The target is a ketoreductase (KR) domain-containing protein from Actinomycetes, and the sequence used here may be only one domain of it.

Target sequence: MKHTIVMTGASRGIGNIAAVRMLRDTEDMHLVVTTRNRGDDLVAQLVRDSGNRQVSWVDAELSSLSSIRSAAAEIAHRLDSGLLPR

The site combines a strand near the target's N-terminus with a helical surface, and the binder is a nanobody, numbered sequentially along its chain.

Starting nanobody: QVQLVESGGGSVQAGGSLRLSCAASGYISSFDAVAWFRQAPGKGDERVAVIKTRSGSTNYADSVKGRFTISQDNAKNTVYLQMNSLKPEDTALYYCASYTFLNPDLLEINWGQGTQVTVSS

Structure prediction before any mutation:
């Protein structure tokens, strides 16, 4: 069964190191990183540094994600991979 | 690792009812929330209902308010979606997901595989 981890603070510093390690070490996971801009660049860097392509980004804040009302719908809308047809 | 399995889908005439089940392999009280989603042919995913499993509070999409009810049975570790007054536009693959905040910066989402609902006119 597939699962998704949504992570804030992955664009630099300790968060970036943690994201790379999660992508190296974990199978059957898709990582979604939140960022306000340059998400394609961040994803490209994470793929390059981890060797794992199961990563994408959304322009979302965790304060709105702590409200469960919108979190999974927003993520499912952005992630169109792996949720149903794959 | 927690697994979610949906059941209760099928074919029904417009105006009919169905009850979907989302059975968890672990305790649903350990989740922050469980949601039901649907994906209609050629459309994106829609979250139709959410229940916060520790408080019991619920929320619904406008498209299903008054017709669908989400509920839980903690003893069976199961979340339900009661769907009444079904319409052809309710035809979709219905799936559940559990949400767990591992910490404020990490949200884990576990997905079920889904159960098909087909509403004919």

At the start, the binder's CDR3 loop pairs with the strand: Asp105, Leu107 and Ile109 form backbone hydrogen bonds with target Thr8, Val6 and Thr4, respectively. On the helical side, binder Phe101 meets target Ser66, Lys52 meets Ile68, and Tyr99 meets Ala72.

All structures and outcomes here reflect a computational prediction of the interface, and none comes from an experiment. Each variant is built on and compared with the best design so far, called the incumbent.

## Variant 1

L106F/I109Y makes predicted affinity fall sharply. In the incumbent, binder Leu106 rests on target Met7 and Ile109 pairs with target Thr4. The variant has no reliable placement. Two aromatic rings may be too bulky for the paired strand, though their effects cannot be separated.

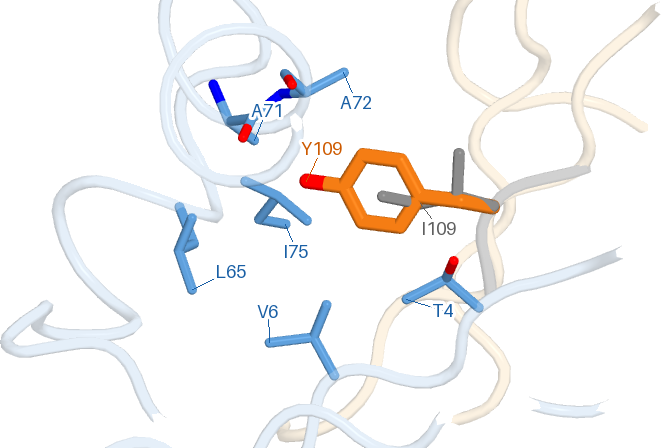
I109Y laid onto the incumbent's pose, with the old side chain gray, the new one orange, and target residues including Thr4, Val6 and Ile75 blue. Each close-up shows one of several predicted models, with close polar atoms joined by dashes; a bond that most other predictions lack is treated as absent in the text.

## Variant 2

D32P/N59Q scores below the incumbent. Binder Asn59 only grazes target Arg69, whereas the longer Gln59 hydrogen-bonds to it, and the pose shifts. Position 32 has no stable contact in either form. The contacts do not explain the loss, although proline might constrain CDR1 unfavorably.

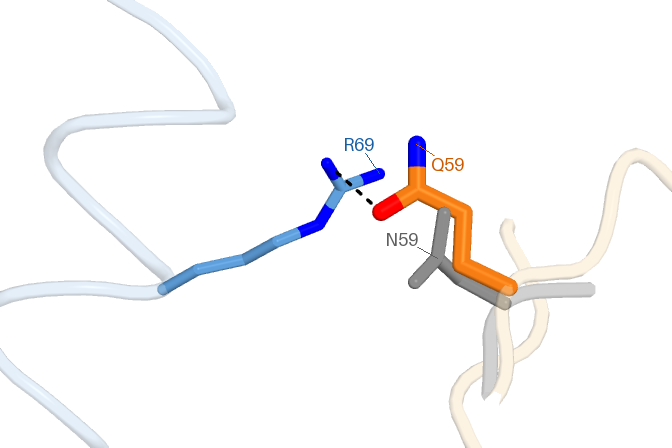
N59Q beside target Arg69.

## Variant 3

D32A/D105N/L106I is predicted to be neutral and is not kept. Binder Asn105 preserves the hydrogen bonds to target Thr8, suggesting that they need no negative charge. Ile106 only brushes target Met7, where leucine packed, and Ala32 makes no lasting contact. In the shifted pose, binder Trp111 reaches target Ala76.

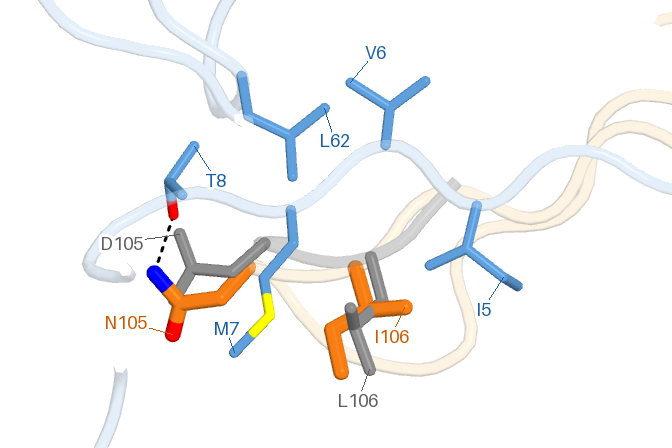
D105N/L106I with target Ile5, Val6, Met7, Thr8 and Leu62.

## Variant 4

With D32I/A33L/E108P, predicted binding is much weaker. Binder Glu108 lies against target His3 and Ile5 in the incumbent, while positions 32 and 33 have no steady partners. The variant cannot be placed with confidence. Proline plausibly distorts the paired strand, but the larger CDR1 residues may also contribute.

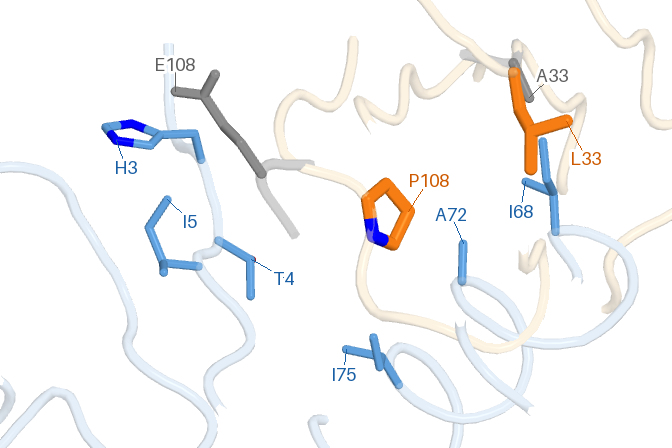
E108P/A33L laid onto the incumbent's pose, near target His3, Ile5, Ile68 and Ala72.

## Variant 5

D105G/I109S is predicted to be strongly deleterious. The original binder residues bond to target Thr8 and Thr4 at opposite ends of the pairing, and no dependable pose remains. Backbone bonds are still chemically possible, so added flexibility from glycine or the loss of isoleucine's hydrophobic bulk may be responsible.

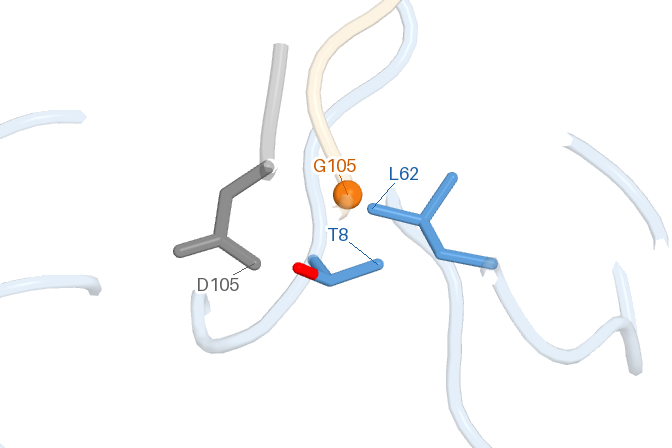
D105G laid onto the incumbent's pose, with target Thr8 and Leu62.

## Variant 6

Predicted affinity falls with Y99W/L106V. Binder position 99 trades its contact with target Ala72 for one with Ile68. The shorter Val106 only skims target Met7 and nearby residues, although binder Leu107 gains target Leu62. Either the relocated ring contact or the looser strand packing could account for the decline.

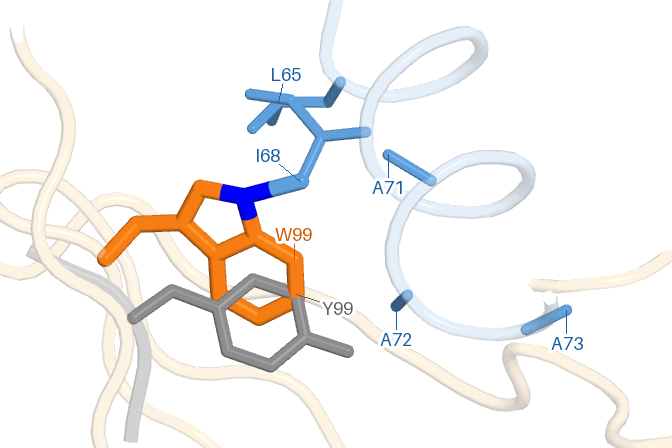
Y99W among target Leu65, Ile68, Ala71, Ala72 and Ala73.

## Variant 7

F101Q/L107F weakens predicted binding. Binder Phe101 sits against target Ser66, but Gln101 finds no steady partner. Phe107 retains the backbone bond and packing with target Val6 and adds Ile68 as the pose shifts. That extra contact may be too little to replace the ring at 101.

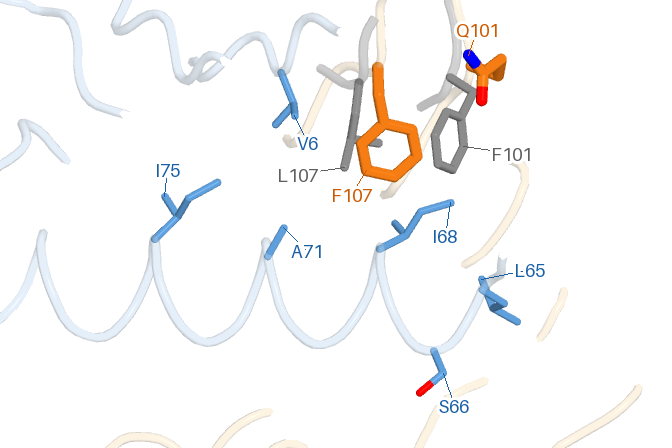
L107F/F101Q with target Val6, Leu65, Ser66 and Ile68.

## Variant 8

F101L/P104G scores far below the incumbent. The changes remove the binder ring that meets target Ser66 and a proline in light contact with target Leu62, leaving no trustworthy pose. Proline may help hold CDR3 in shape, but its role is not separated from that of Phe101.

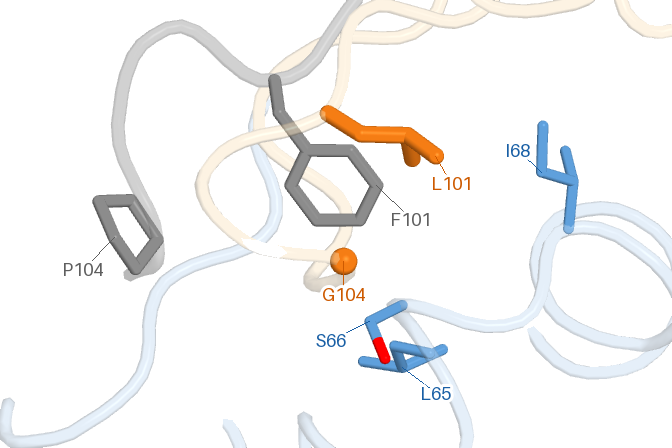
F101L/P104G laid onto the incumbent's pose, beside target Leu65, Ser66 and Ile68.

## Variant 9

Y99W/L107I is predicted to be deleterious. Binder Trp99 keeps target Ala72 and adds Ile68 and Ala71. Ile107 holds the backbone bond to target Val6, but its packing moves from Val6 to Leu62. Binder Arg47 also approaches target Arg69, so charge repulsion or the lost Val6 packing may outweigh the broader ring contact.

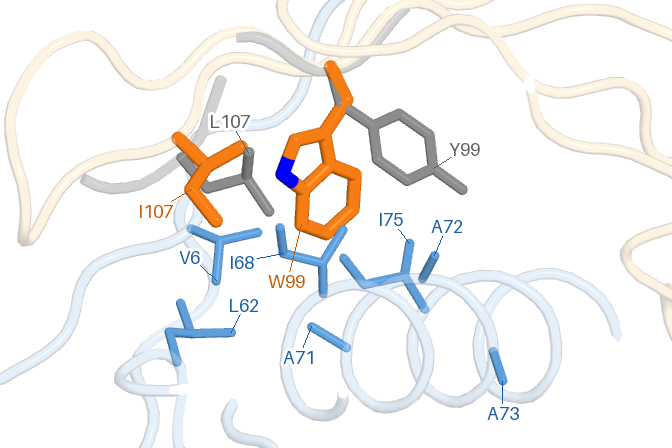
L107I/Y99W with target Val6, Leu62, Ile68, Ala71 and Ala72.

## Variant 10

V50F/I109E brings a steep fall in predicted affinity. Binder Val50 has no regular contact in the incumbent, while Ile109 pairs with target Thr4, and the variant's placement is unresolved. Glutamate would put a charge near hydrophobic target Val6 and Ile75, a likely penalty, though Phe50 could also interfere.

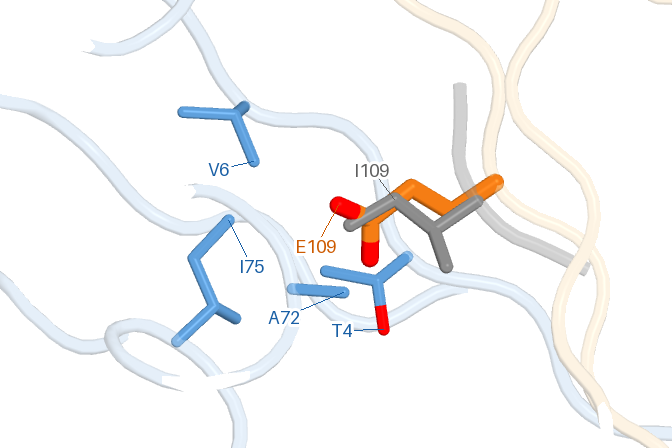
I109E laid onto the incumbent's pose, among target Thr4, Val6, Ala72 and Ile75.

## Variant 11

D105N/E108S scores above the incumbent, and both changes are carried forward. Binder Asn105 keeps the bonds to target Thr8. Ser108 replaces glutamate's packing against target His3 and Ile5 with a hydrogen bond to His3. The pose shifts, and binder Trp111 gains a backbone bond with target Lys2, extending the pairing. Binder Asp45 also meets target Asp80, despite their like charges.

A small polar residue at 108 may let the strands pair further. D105N also appears in the neutral variant 3, which points toward serine, but neither change is tested alone.

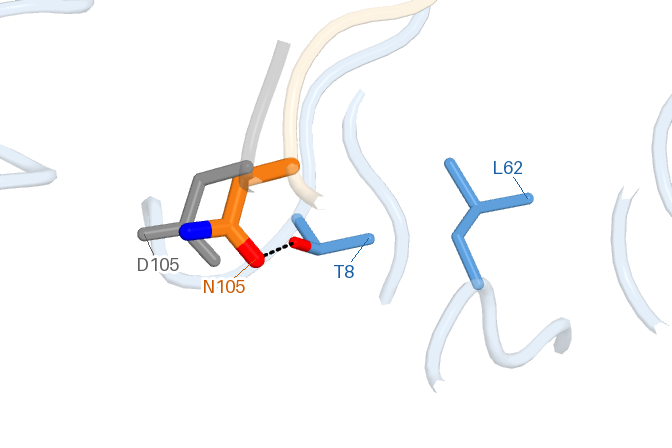
D105N beside target Thr8 and Leu62.

## Variant 12

Predicted binding is far weaker with L106F/L107I/I109F. The incumbent's residues engage target Met7, Val6 and Thr4, respectively, and their replacements yield no credible pose. As in variant 1, rings occupy both 106 and 109, which suggests limited room at one or both positions.

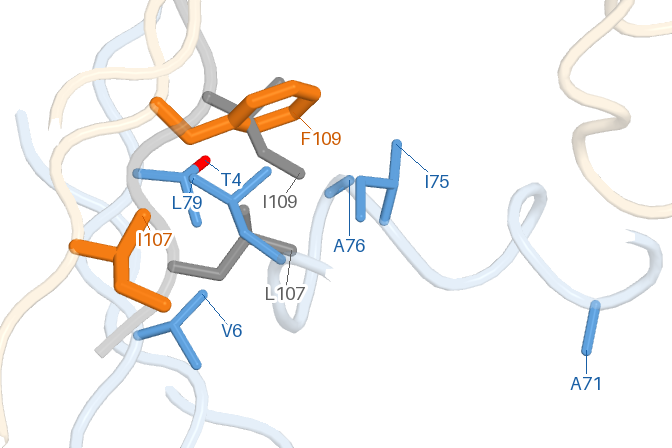
I109F/L107I with target Thr4, Val6, Ile75 and Leu79.

## Variant 13

Y99H/L107F/S108M lowers predicted affinity greatly. Binder His99 still contacts target Ala72, and Phe107 again adds Ile68 to its Val6 contacts. Met108 exchanges the hydrogen bond to target His3 for packing against His3 and Ile5, while binder Trp111 loses its backbone bond and packing with target Lys2. The shortened pairing and the more polar ring at 99 may both be costly.

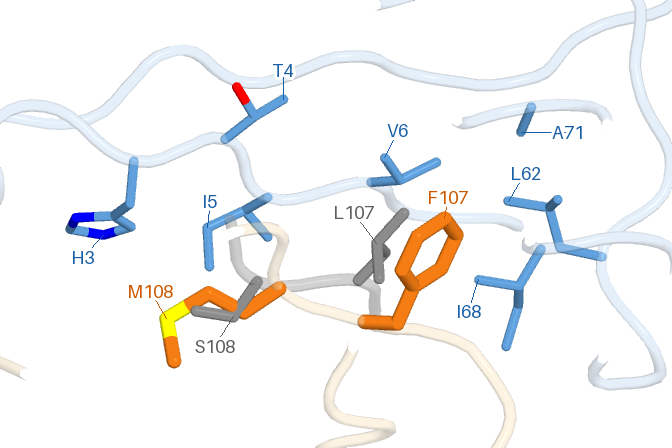
L107F/S108M with target His3, Ile5, Val6 and Ile68.

## Variant 14

With V50T/S55D/Y99F, predicted affinity rises, and this variant becomes the incumbent. Binder Phe99 keeps target Ala72 and adds Ile75, a nonpolar patch that plausibly prefers a ring without a hydroxyl. Thr50 lightly touches target Ile68 and Ala72, and position 55 remains without a stable contact.

Elsewhere, binder Asp32 and Ala33 settle onto target Ile68, binder Phe37 gains Ala72, and binder Asp45 leaves the like-charged target Asp80. The benefit belongs to the three changes together.

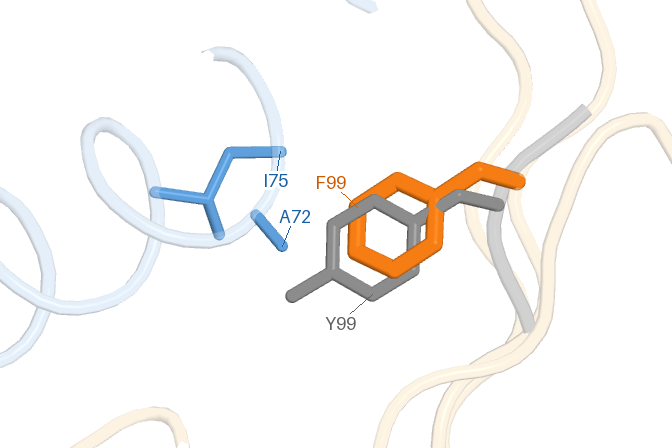
Y99F beside target Ala72 and Ile75.

## Variant 15

F99Y/S108E, which restores two starting residues, scores below the incumbent. Binder Tyr99 retains target Ala72 but loses Ile75. Glu108 lies against target His3 and Ile5 without serine's hydrogen bond, and the backbone bond from binder Trp111 to target Lys2 disappears. This supports the value of Phe99, Ser108 or both.

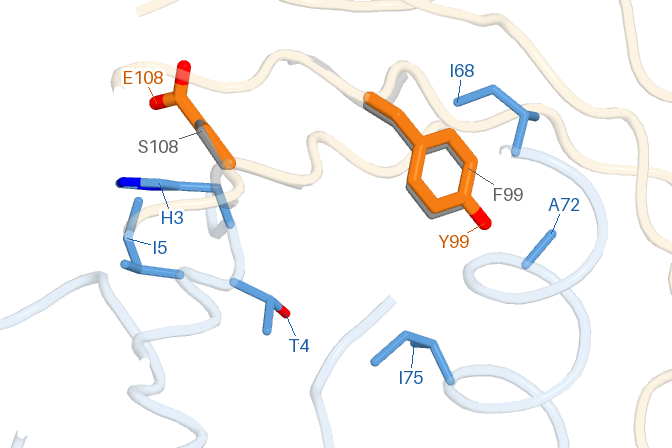
S108E/F99Y with target His3, Ile5, Ala72 and Ile75.

## Variant 16

K52W/F99W is predicted to be highly deleterious. Binder Trp52 adds target Arg69 to lysine's Ile68 contact, while Trp99 keeps Ala72 but loses Ile75. Binder Ala33 and Asn59 lose target Ile68 and Arg69, and the framework gains contacts around target Ala76, Leu79 and Asp80. The two large rings seem to disturb the fit along the helix.

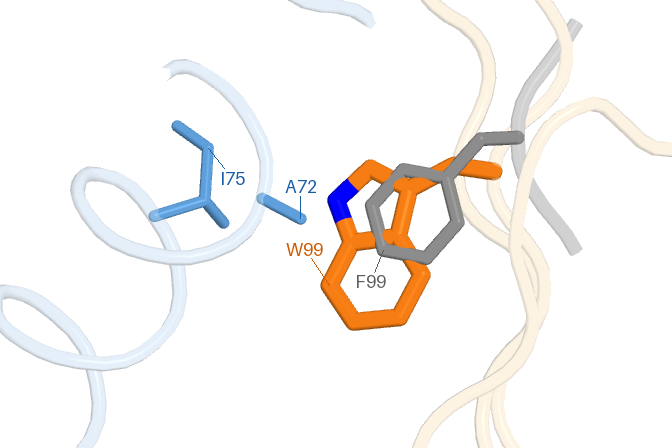
F99W beside target Ala72 and Ile75.

## Variant 17

F99V/I109L gives weaker predicted binding. Binder Val99 no longer holds target Ala72 or Ile75. Leu109 keeps the backbone bond to target Thr4 but loses isoleucine's packing against Thr4 and Ile75. The pose shifts, and the salt bridge from binder Asp45 to target Arg86 breaks. Valine may be too short, and leucine branched in a less suitable place.

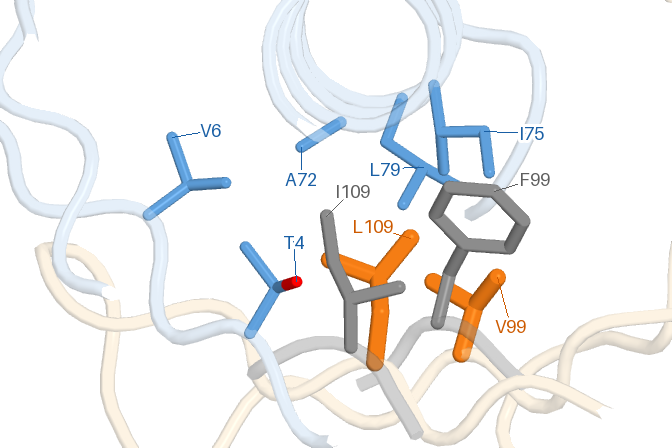
I109L/F99V with target Thr4, Val6, Ala72, Ile75 and Leu79.

## Variant 18

Predicted affinity falls with P104Q/S108M. Binder Gln104 rests on target Leu65, whereas proline only grazes Leu62. Met108 contacts target Ile5 but gives up the His3 hydrogen bond. As the pose shifts, binder Asp32 and Ala33 leave target Ile68, and Phe37 leaves Ala72. The lost bond or a more flexible loop could be the cause.

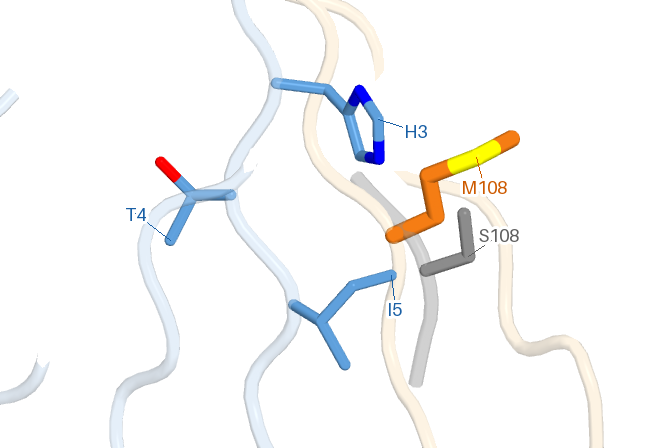
S108M beside target His3, Thr4 and Ile5.

## The resulting design and what the target wants

Variant 14 is the best overall, carrying V50T/S55D/Y99F/D105N/E108S relative to the start. It scores far above the starting nanobody, and its interface is predicted with moderate confidence.

Final nanobody: QVQLVESGGGSVQAGGSLRLSCAASGYISSFDAVAWFRQAPGKGDERVATIKTRDGSTNYADSVKGRFTISQDNAKNTVYLQMNSLKPEDTALYYCASFTFLNPNLLSINWGQGTQVTVSS

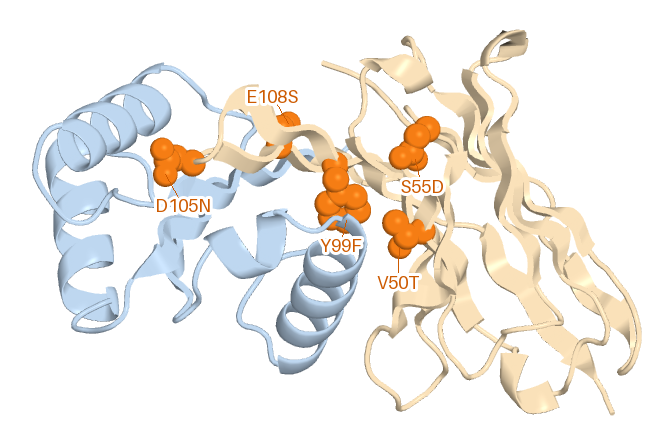
The whole final complex, with the target pale blue, the binder pale orange, and side chains that differ from the start as orange spheres.

The predictions favor a binder that pairs along the target strand, with backbone bonds from Asn105, Leu107, Ile109 and Trp111 to target Thr8, Val6, Thr4 and Lys2. Position 105 accepts asparagine or aspartate for bonding to Thr8. Leucines at 106 and 107 suit target Met7 and Val6, a small polar serine at 108 suits His3, and isoleucine at 109 spans Thr4 and Ile75.

On the helical side, they favor phenylalanine at binder position 99, against target Ala72 and Ile75, and at 101, against Leu62, Leu65 and Ile68. Binder Asp32, Ala33 and Lys52 also cover Ile68. The framework contributes through Phe37 and Trp111 on the helix and the Asp45 salt bridge to target Arg86.

Because every variant combines changes, the cautions are inferences. The predictions disfavor replacing binder Ile109 or Phe101, placing rings at 106 or 107, and introducing glycine at 104 or 105. They also argue against proline or long side chains at 108, and against tryptophan, histidine or valine at 99. Added contacts often accompany weaker predicted binding, so preserving the strand pairing and the close hydrophobic fit beside it comes first.